The target is the DNA repair protein RecO from the Patescibacteria group, possibly a single domain of it.

Target sequence: MTNTYKTEAIVIKRRNWKEADKILTVFTKEYGKINVVAKGVRKLSSRRAPVVELFNHTELMLHQASFLDIVTEAAIHNSFETIKKDLVRISRAYEACELVEYLTGEDQENEDVFYLLLSYLEQINTHEPASTAQFKRQILSALGYLSEKDSIEQEIDAFIESIAERRLTAPRIYE

Starting binder: MTAKELYKMAIELEKKFGNKETVKHLLGFVKMVKNNGDDDFELDEDMLKQFKELYDKVKKEKK

Predicted structure:
């Protein structure tokens, strides 16, 4: 009997784990924000390492486990290579991923947030004008912190920090 | 440039120019690279050039 499942995901954060592994924080289409283990991806010979790079839109096959679910297979939908070659674009992507990580709860499905983040990363990658302020408002609205007619009485970053109870630290080289 | 060289440069920038807004954002970038465990990843040649140009601008702004 298998305890495996598939989901589309965006890799929003990574950290080293053990000798050769990483823990990925991913925002999934169906299961919200989850943490998963990608084994062996720090080895030079790893064929999986390119697939689970930060920001990638991937399809993951996951095995349910007692600690964290384990990536068993992964395929790239979009690697966002233009983002990864430019300081301004990668700064925007880091900021977007930080916002989603800080503002979302674990295991809380939100397909609107998934597509907002995906669309924003696609915009950054294609040189299209992308309003960071608009993205922030859209994320807040999708999470129920704003309605269409609300205006934020304080600066939007200060508002986000008060909700998340954390400081925003992502780079804003584009400013 | 390796991740180690990037981290060393960021420490020196913080000590010398840490009150400048540009340096604050460069440090944020380096922090994100470190926090995401990309220290065995080399910077792309284009990114390295952009980083060096920004580093040079920060040093000139003090004057």
């Amino acid at each position: 009997m298998t305890n495996t499942y598939k989901t589309e995901a965006i890799v929003i954060k990574r950290r080293n784990w053990k000798e050769a592994d990483k823990i990925l924080t991913v925002f999934t289409k169906e299961y919200g924000k989850i943490n998963v283990v990608a084994k062996g991806v720090r080895k030079l010979s790893s064929r999986r390492a390119p697939v689970v790079e930060l920001f990638n839109h991937t399809e993951l096959m996951l095995h349910q486990a007692s600690f964290l679910d384990i990536v068993t297979e992964a395929a790239i939908h979009n690697s966002f290579e233009t983002i990864k070659k430019d300081l301004v674009r990668i700064s925007r992507a880091y900021e977007a991923c930080e916002l989603v990580e800080y503002l979302t709860g674990e295991d809380q499905e939100n397909e609107d947030v998934f597509y907002l983040l995906l669309s924003y990363l696609e915009q950054i990658n294609t040189h299209e004008p992308a309003s960071t302020a608009q993205f922030k408002r859209q994320i807040l609205s999708a999470l129920g912190y704003l309605s269409e007619k609300d205006s934020i009485e304080q600066e939007i970053d200060a508002f986000i920090e008060s909700i998340a109870e954390r400081r925003l630290t992502a780079p804003r080289i584009y400013e | 440039m390796t991740a180690k060289e990037l981290y060393k440069m960021a420490i020196e920038l913080e000590k010398k120019f840490g009150n400048k807004e540009t340096v604050k954002h460069l440090l944020g970038f380096v922090k994100m690279v470190k926090n995401n465990g990309d220290d065995d990843f080399e910077l792309d040649e284009d990114m390295l050039k952009q980083f060096k140009e920004l580093y040079d601008k920060v040093k000139k702004e003090k004057k």

All structures here are computed, and every effect on binding is inferred from those models rather than measured.

## Step 1: G37N and Q50T

Binder Gly37 hydrogen-bonds through its backbone to target Lys22. Binder Gln50 lies against target Leu87 and hydrogen-bonds to the backbone of that residue and Lys85. The pair of mutations is predicted to destabilize the complex severely, and no reliable pose emerges. Threonine may be too short to replace glutamine, but either mutation could be responsible.

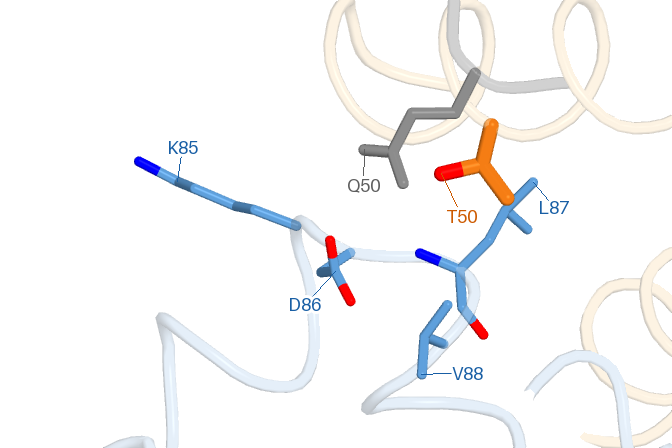
Q50T overlaid on the earlier pose near target Lys85, Asp86 and Leu87, with the old side chain gray, the new one orange and target residues blue. In every panel, a dashed line is a polar contact in that particular model; the text counts only contacts that most of the models share.

## Step 2: F29L and Q50W

Binder Phe29 rests on target Leu87, Ile90, Tyr94 and Pro171, while Gln50 bonds to the target backbone. A large destabilization is predicted, with the binder's placement uncertain. Leucine probably covers less of the hydrophobic patch, and tryptophan lacks glutamine's amide.

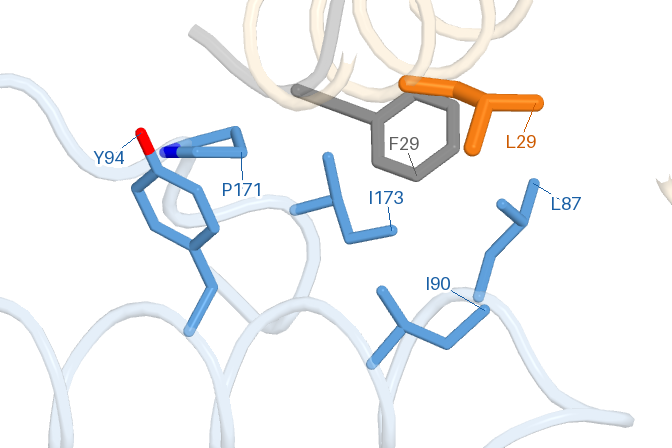
F29L beside target Leu87, Ile90, Tyr94 and Pro171.

## Step 3: F29W and D40Y

Binder Phe29 occupies the same patch, and loop residue Asp40 has no lasting target contact. These mutations are predicted to destabilize the complex greatly, again leaving no trustworthy pose. The patch may suit a phenyl ring better than a larger or smaller group, although neither Phe29 mutation is tested alone.

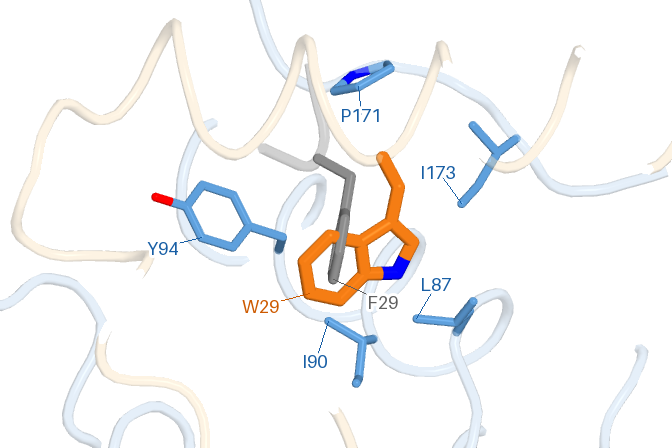
F29W beside target Leu87, Ile90, Tyr94 and Pro171.

## Step 4: N35E

Binder Asn35, in helix 2, only grazes target Arg14 and Arg15. The mutation is predicted to stabilize the complex greatly and enters the running best. Glu35 is just as peripheral. Elsewhere, binder Lys31 and the Asn36 backbone gain hydrogen bonds to target Thr169 and Lys22, respectively, while binder Phe51 leaves target Leu87. The contacts at position 35 do not explain the gain.

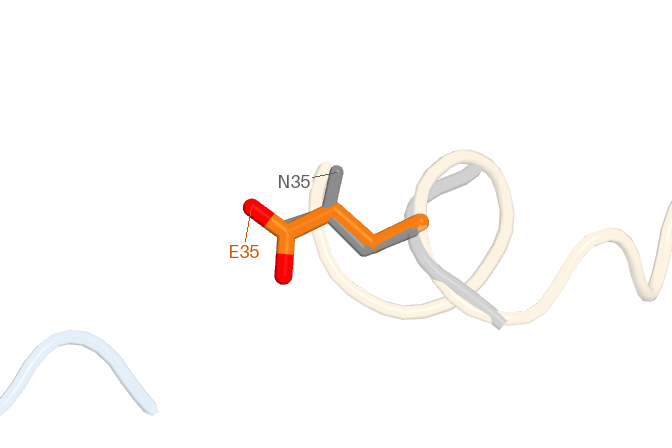
N35E, with no target residue near enough to draw.

## Step 5: F41N and D44E

In the binder's loop, Phe41 brushes target Arg42, and Asp44 lies against target Lys84 and Lys85. Predicted stability is about the same, so the running best stands. Asn41 makes no persistent contact and Glu44 keeps only Lys85, suggesting that the contacts given up matter little.

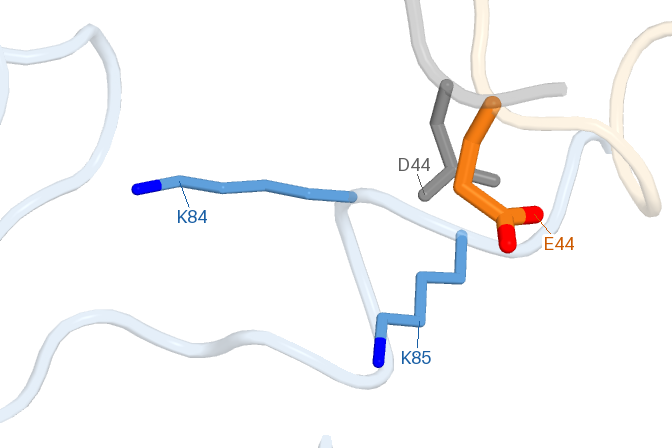
D44E beside target Lys84 and Lys85.

## Step 6: L26I and N36Q

Binder Leu26 skims target Ile173. Binder Asn36 hydrogen-bonds to the target's Arg14 backbone and Lys22, and touches Leu54. The models predict strong destabilization. Ile26 loses its contact, Gln36 keeps all but the Arg14 bond, and binder Phe29 parts from target Tyr94. The longer amide may be misplaced for that backbone bond, though Ile26 could contribute.

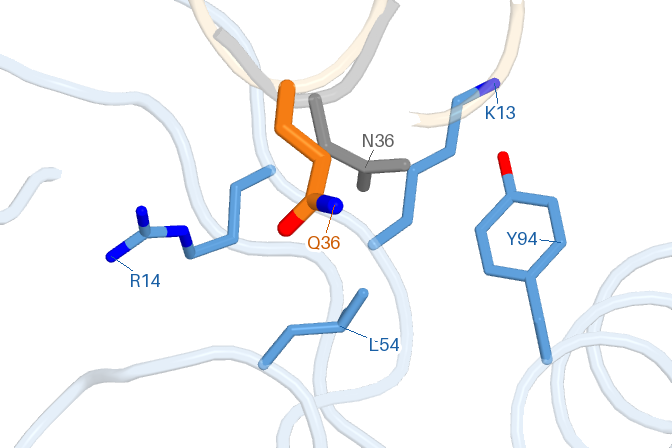
N36Q beside target Lys13, Arg14, Leu54 and Tyr94.

## Step 7: G28N and M47L

Binder Gly28 scarcely reaches target Thr169 and Pro171. Binder Met47, in helix 3, contacts target Lys85, Leu87 and Ile90, with a backbone-to-backbone bond to Lys85. Together the mutations are predicted to stabilize the complex, and both are kept. Asn28 packs against Thr169 and Pro171 and hydrogen-bonds to the Thr169 backbone. Leu47 gives up Lys85 and sits on target Asp86, Leu87 and Ile90. Filling the space beside glycine plausibly helps, as may leucine's fit.

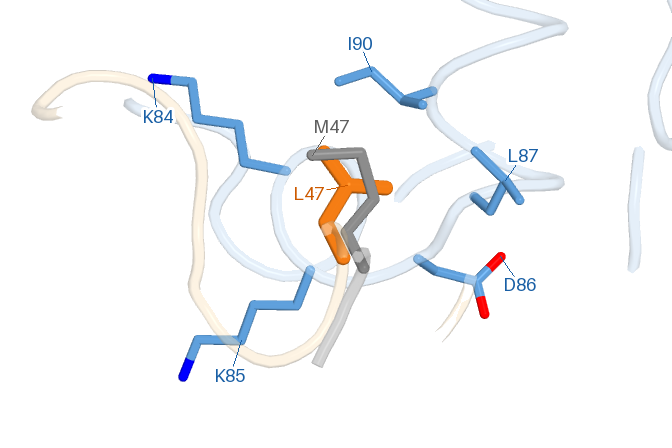
M47L beside target Lys85, Asp86, Leu87 and Ile90.

## Step 8: Q50N

Binder Gln50 bridges the backbones of target Lys85 and Leu87. Shortening it is predicted to destabilize the complex. Asn50 retains the Leu87 contacts but loses the Lys85 bond, so glutamine's extra methylene appears necessary to reach both.

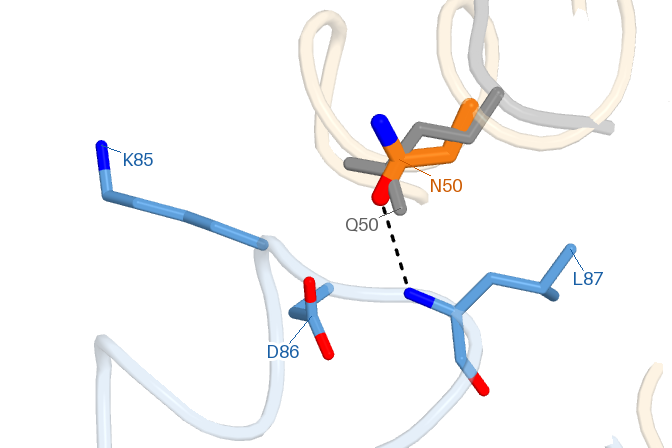
Q50N beside target Lys85, Asp86 and Leu87.

## Step 9: E35N and F41H

Binder Glu35 grazes target Arg14 and Arg15, and binder Phe41 now leans on target Leu44. Little changes in predicted stability, and neither mutation is kept. Asn35 barely meets Arg14, His41 has no stable partner, and binder Glu42 loses a salt bridge to Arg14 while binder Asp38 gains one to target Lys22. Undoing step 4 at no evident cost suggests that its benefit depends on context.

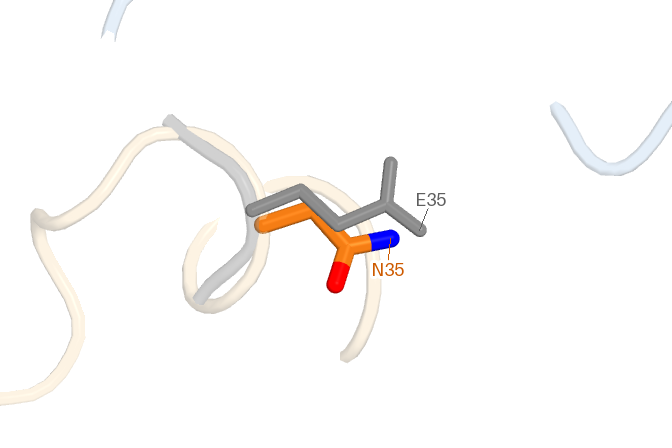
E35N, with no target residue within drawing range.

## Step 10: D38L and E42H

In the running best, binder Asp38 has no steady partner, while Glu42 forms a salt bridge with target Arg14. The predicted result is a sharply destabilized complex. Neither new residue engages the target, the pose shifts, and binder Asn28 and Phe29 lose target Thr169 and Tyr94, respectively. Removing two acids near a basic surface may be the cause, even though binder Asp40 takes over the bridge.

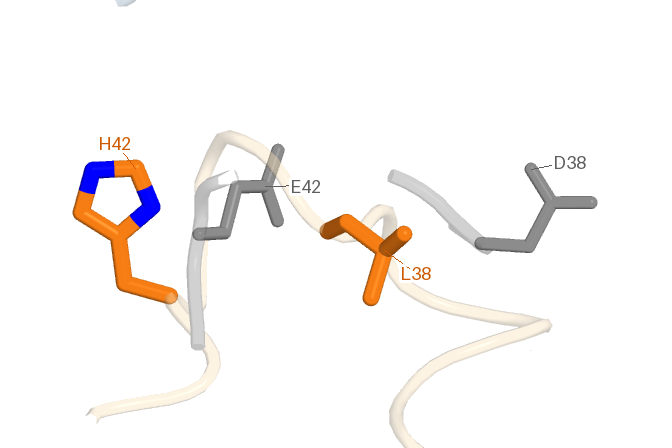
E42H and D38L, with the old binder overlaid on the new pose and no target residue close enough to draw.

## Step 11: N36I

Binder Asn36 touches target Lys13 and Leu54 and hydrogen-bonds to the Arg14 backbone. This mutation alone is predicted to destabilize the complex greatly. The binder shifts, bringing Ile36 against target Phe55, Lys84 and Ile90, while binder His25 and Asn28 lose their bonds to the backbone of target Arg172 and Thr169. Asparagine's short amide probably helps hold helix 2 in register.

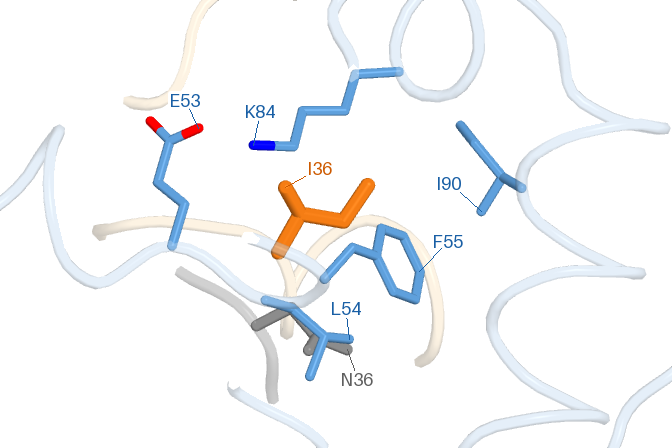
N36I near target Leu54, Phe55, Lys84 and Ile90, with the old binder overlaid on the new pose.

## Step 12: E35D

Binder Glu35 sits at the fringe of target Arg14 and Arg15. The mutation is predicted to be essentially neutral and is not kept. Asp35 touches them just as lightly, so length seems unimportant here.

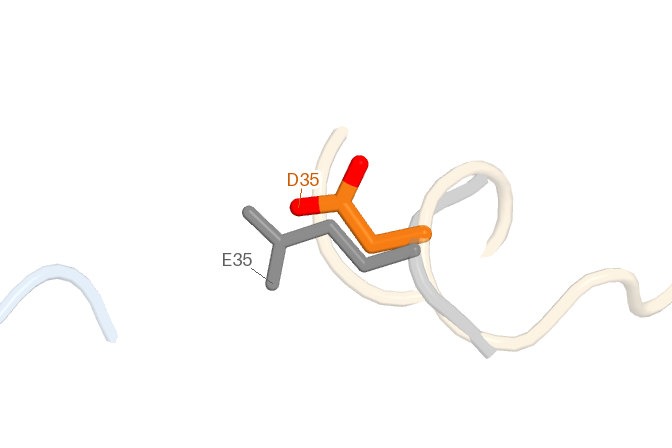
E35D, with no target residue near enough to show.

## Step 13: N28D and E42L

Binder Asn28 bonds to the backbone of target Thr169 and rests on Pro171, while binder Glu42 pairs with target Arg14. Marked destabilization is predicted. Asp28 hardly touches either residue, and Leu42 loses the salt bridge. Aspartate cannot donate a side-chain hydrogen bond as asparagine does, which may account for part of the loss.

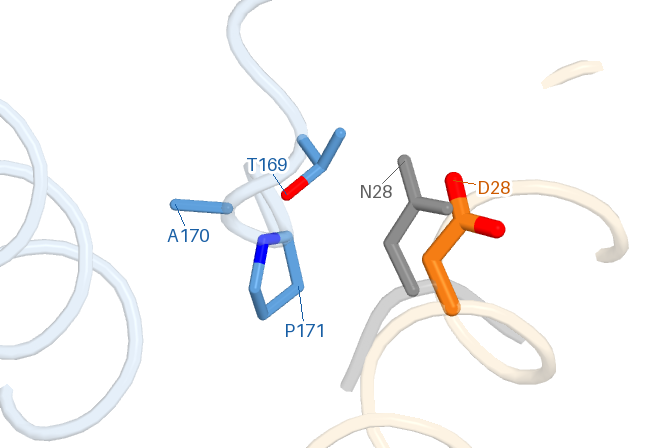
N28D beside target Thr169, Ala170 and Pro171.

## Step 14: D46T and L47F

Binder Asp46 brushes target Lys85, and binder Leu47 covers target Asp86, Leu87 and Ile90. The pair is predicted to destabilize the complex heavily. Thr46 stays marginal, and Phe47 trades Ile90 for Lys85. The rigid ring may fit the hydrophobic patch poorly, although the lost charge could also matter.

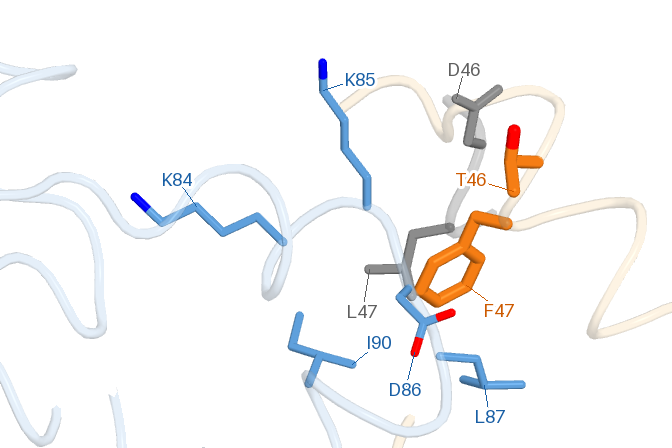
L47F and D46T near target Lys85, Asp86, Leu87 and Ile90.

## Step 15: M32A and L48V

Binder Met32 lies across target Tyr94, Glu98 and Ala170, whereas binder Leu48 has no regular target contact. The models predict a stabilized complex, and both mutations join the running best. Ala32 keeps only Tyr94, and Val48 stays off the interface. Binder Asn36 and Asp38 engage target Lys22, and binder Asp46 meets target Lys85, though the Glu42 bridge disappears. Smaller side chains may let the helices settle more favorably.

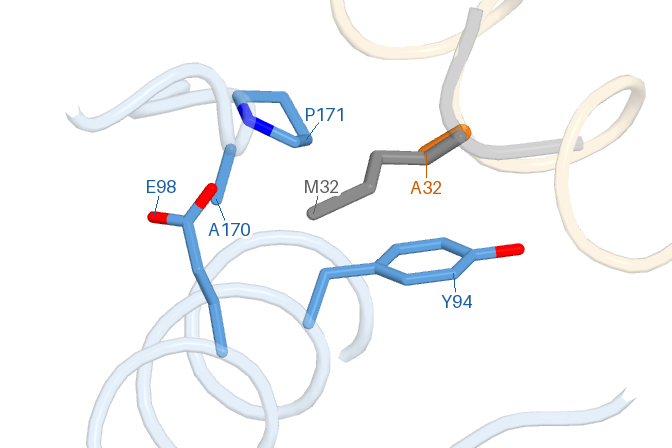
M32A beside target Tyr94, Glu98 and Ala170.

## Step 16: K31R and K52L

Neither Lys31 nor Lys52 of the binder holds a target contact. Predicted stability barely moves, leaving the running best in place. Arg31 and Leu52 also find no partner, which probably explains the indifference.

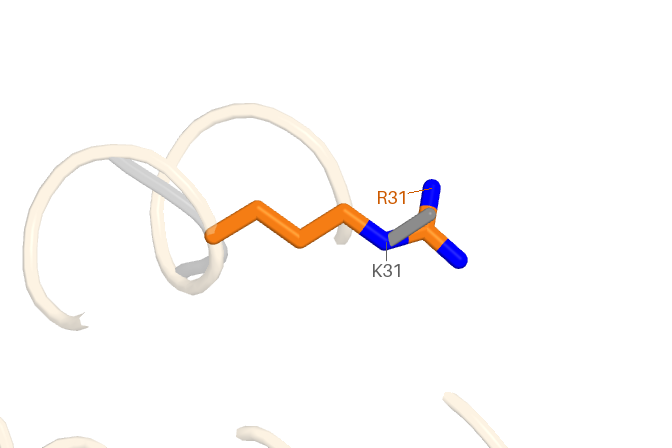
K31R, with no target residue close enough to draw.

## Step 17: N28W and G37L

Binder Asn28 sits against target Thr169 and Pro171, and the backbone of binder Gly37 bonds to target Lys22. These mutations are predicted to destabilize the complex severely, and no dependable pose remains. Tryptophan may overcrowd its site, while leucine would bring a hydrocarbon beside charged groups.

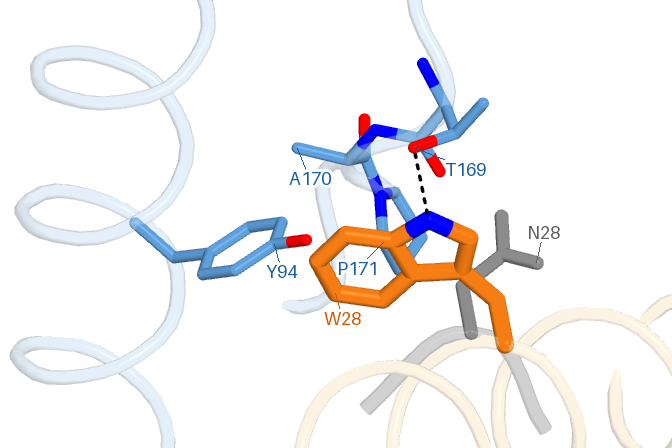
N28W beside target Tyr94, Thr169, Ala170 and Pro171.

## Step 18: G37D and D38G

Binder Gly37 offers only its backbone to target Lys22, while binder Asp38 forms salt bridges with target Arg14 and Lys22. The exchange is predicted to stabilize the complex and becomes the running best. Asp37 takes over both bridges, and Gly38 just grazes target Asn16. The carboxylate may be better positioned on the helix end, with glycine easing the turn that follows.

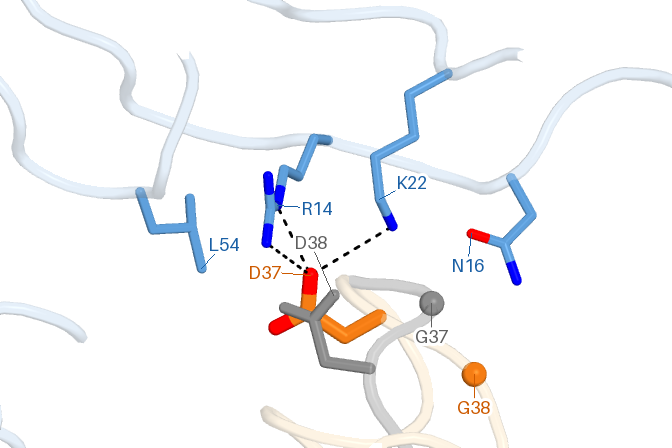
G37D and D38G near target Arg14, Asn16 and Lys22.

## Step 19: E35S and F41Y

Binder Glu35 lightly touches target Arg14 and Arg15, and binder Phe41 brushes Arg14. No appreciable change in stability is predicted, so neither mutation is kept. Ser35 and Tyr41 make the same faint contacts, suggesting that position 35 needs no charge in this background.

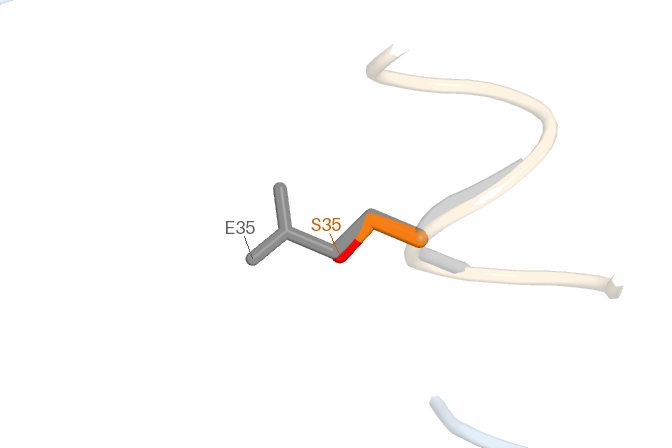
E35S, with no target residue within drawing range.

## What the target wants

The overall best design, from step 18, carries G28N, M32A, N35E, G37D, D38G, M47L and L48V. It is predicted, with a confidently modelled interface, to form a far more stable complex than the starting binder.

Final binder: MTAKELYKMAIELEKKFGNKETVKHLLNFVKAVKENDGDDFELDEDLVKQFKELYDKVKKEKK

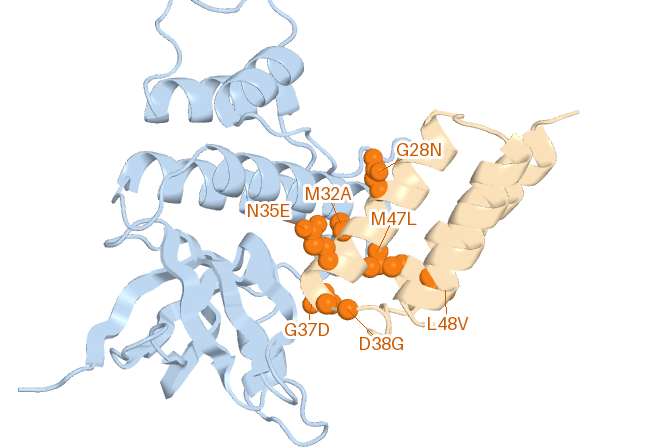
The final complex, with the target pale blue, the binder pale orange and side chains that differ from the start as orange spheres.

The predictions favor a closely fitted hydrophobic center: binder Phe29 on target Leu87, Ile90, Tyr94, Pro171 and Ile173, binder Leu47 on Leu87 and Ile90, and a small Ala32 against Tyr94. Around it, they favor polar side chains that meet the target's backbone, with binder His25 bonding to Arg172, Asn36 to Arg14, and Gln50 to Lys85 and Leu87. Binder Asn28 fits against target Thr169 and Pro171, and an acid at binder position 37 suits target Arg14 and Lys22. Binder positions 31, 35, 41 and 52 appear tolerant in the later designs.

The clearest changes to avoid are shortening Gln50 and making position 36 hydrophobic. On evidence from paired mutations, the predictions also disfavor resizing Phe29, placing bulk or an acid at 28, putting an aromatic ring at 47, and stripping acids from the binder's loop.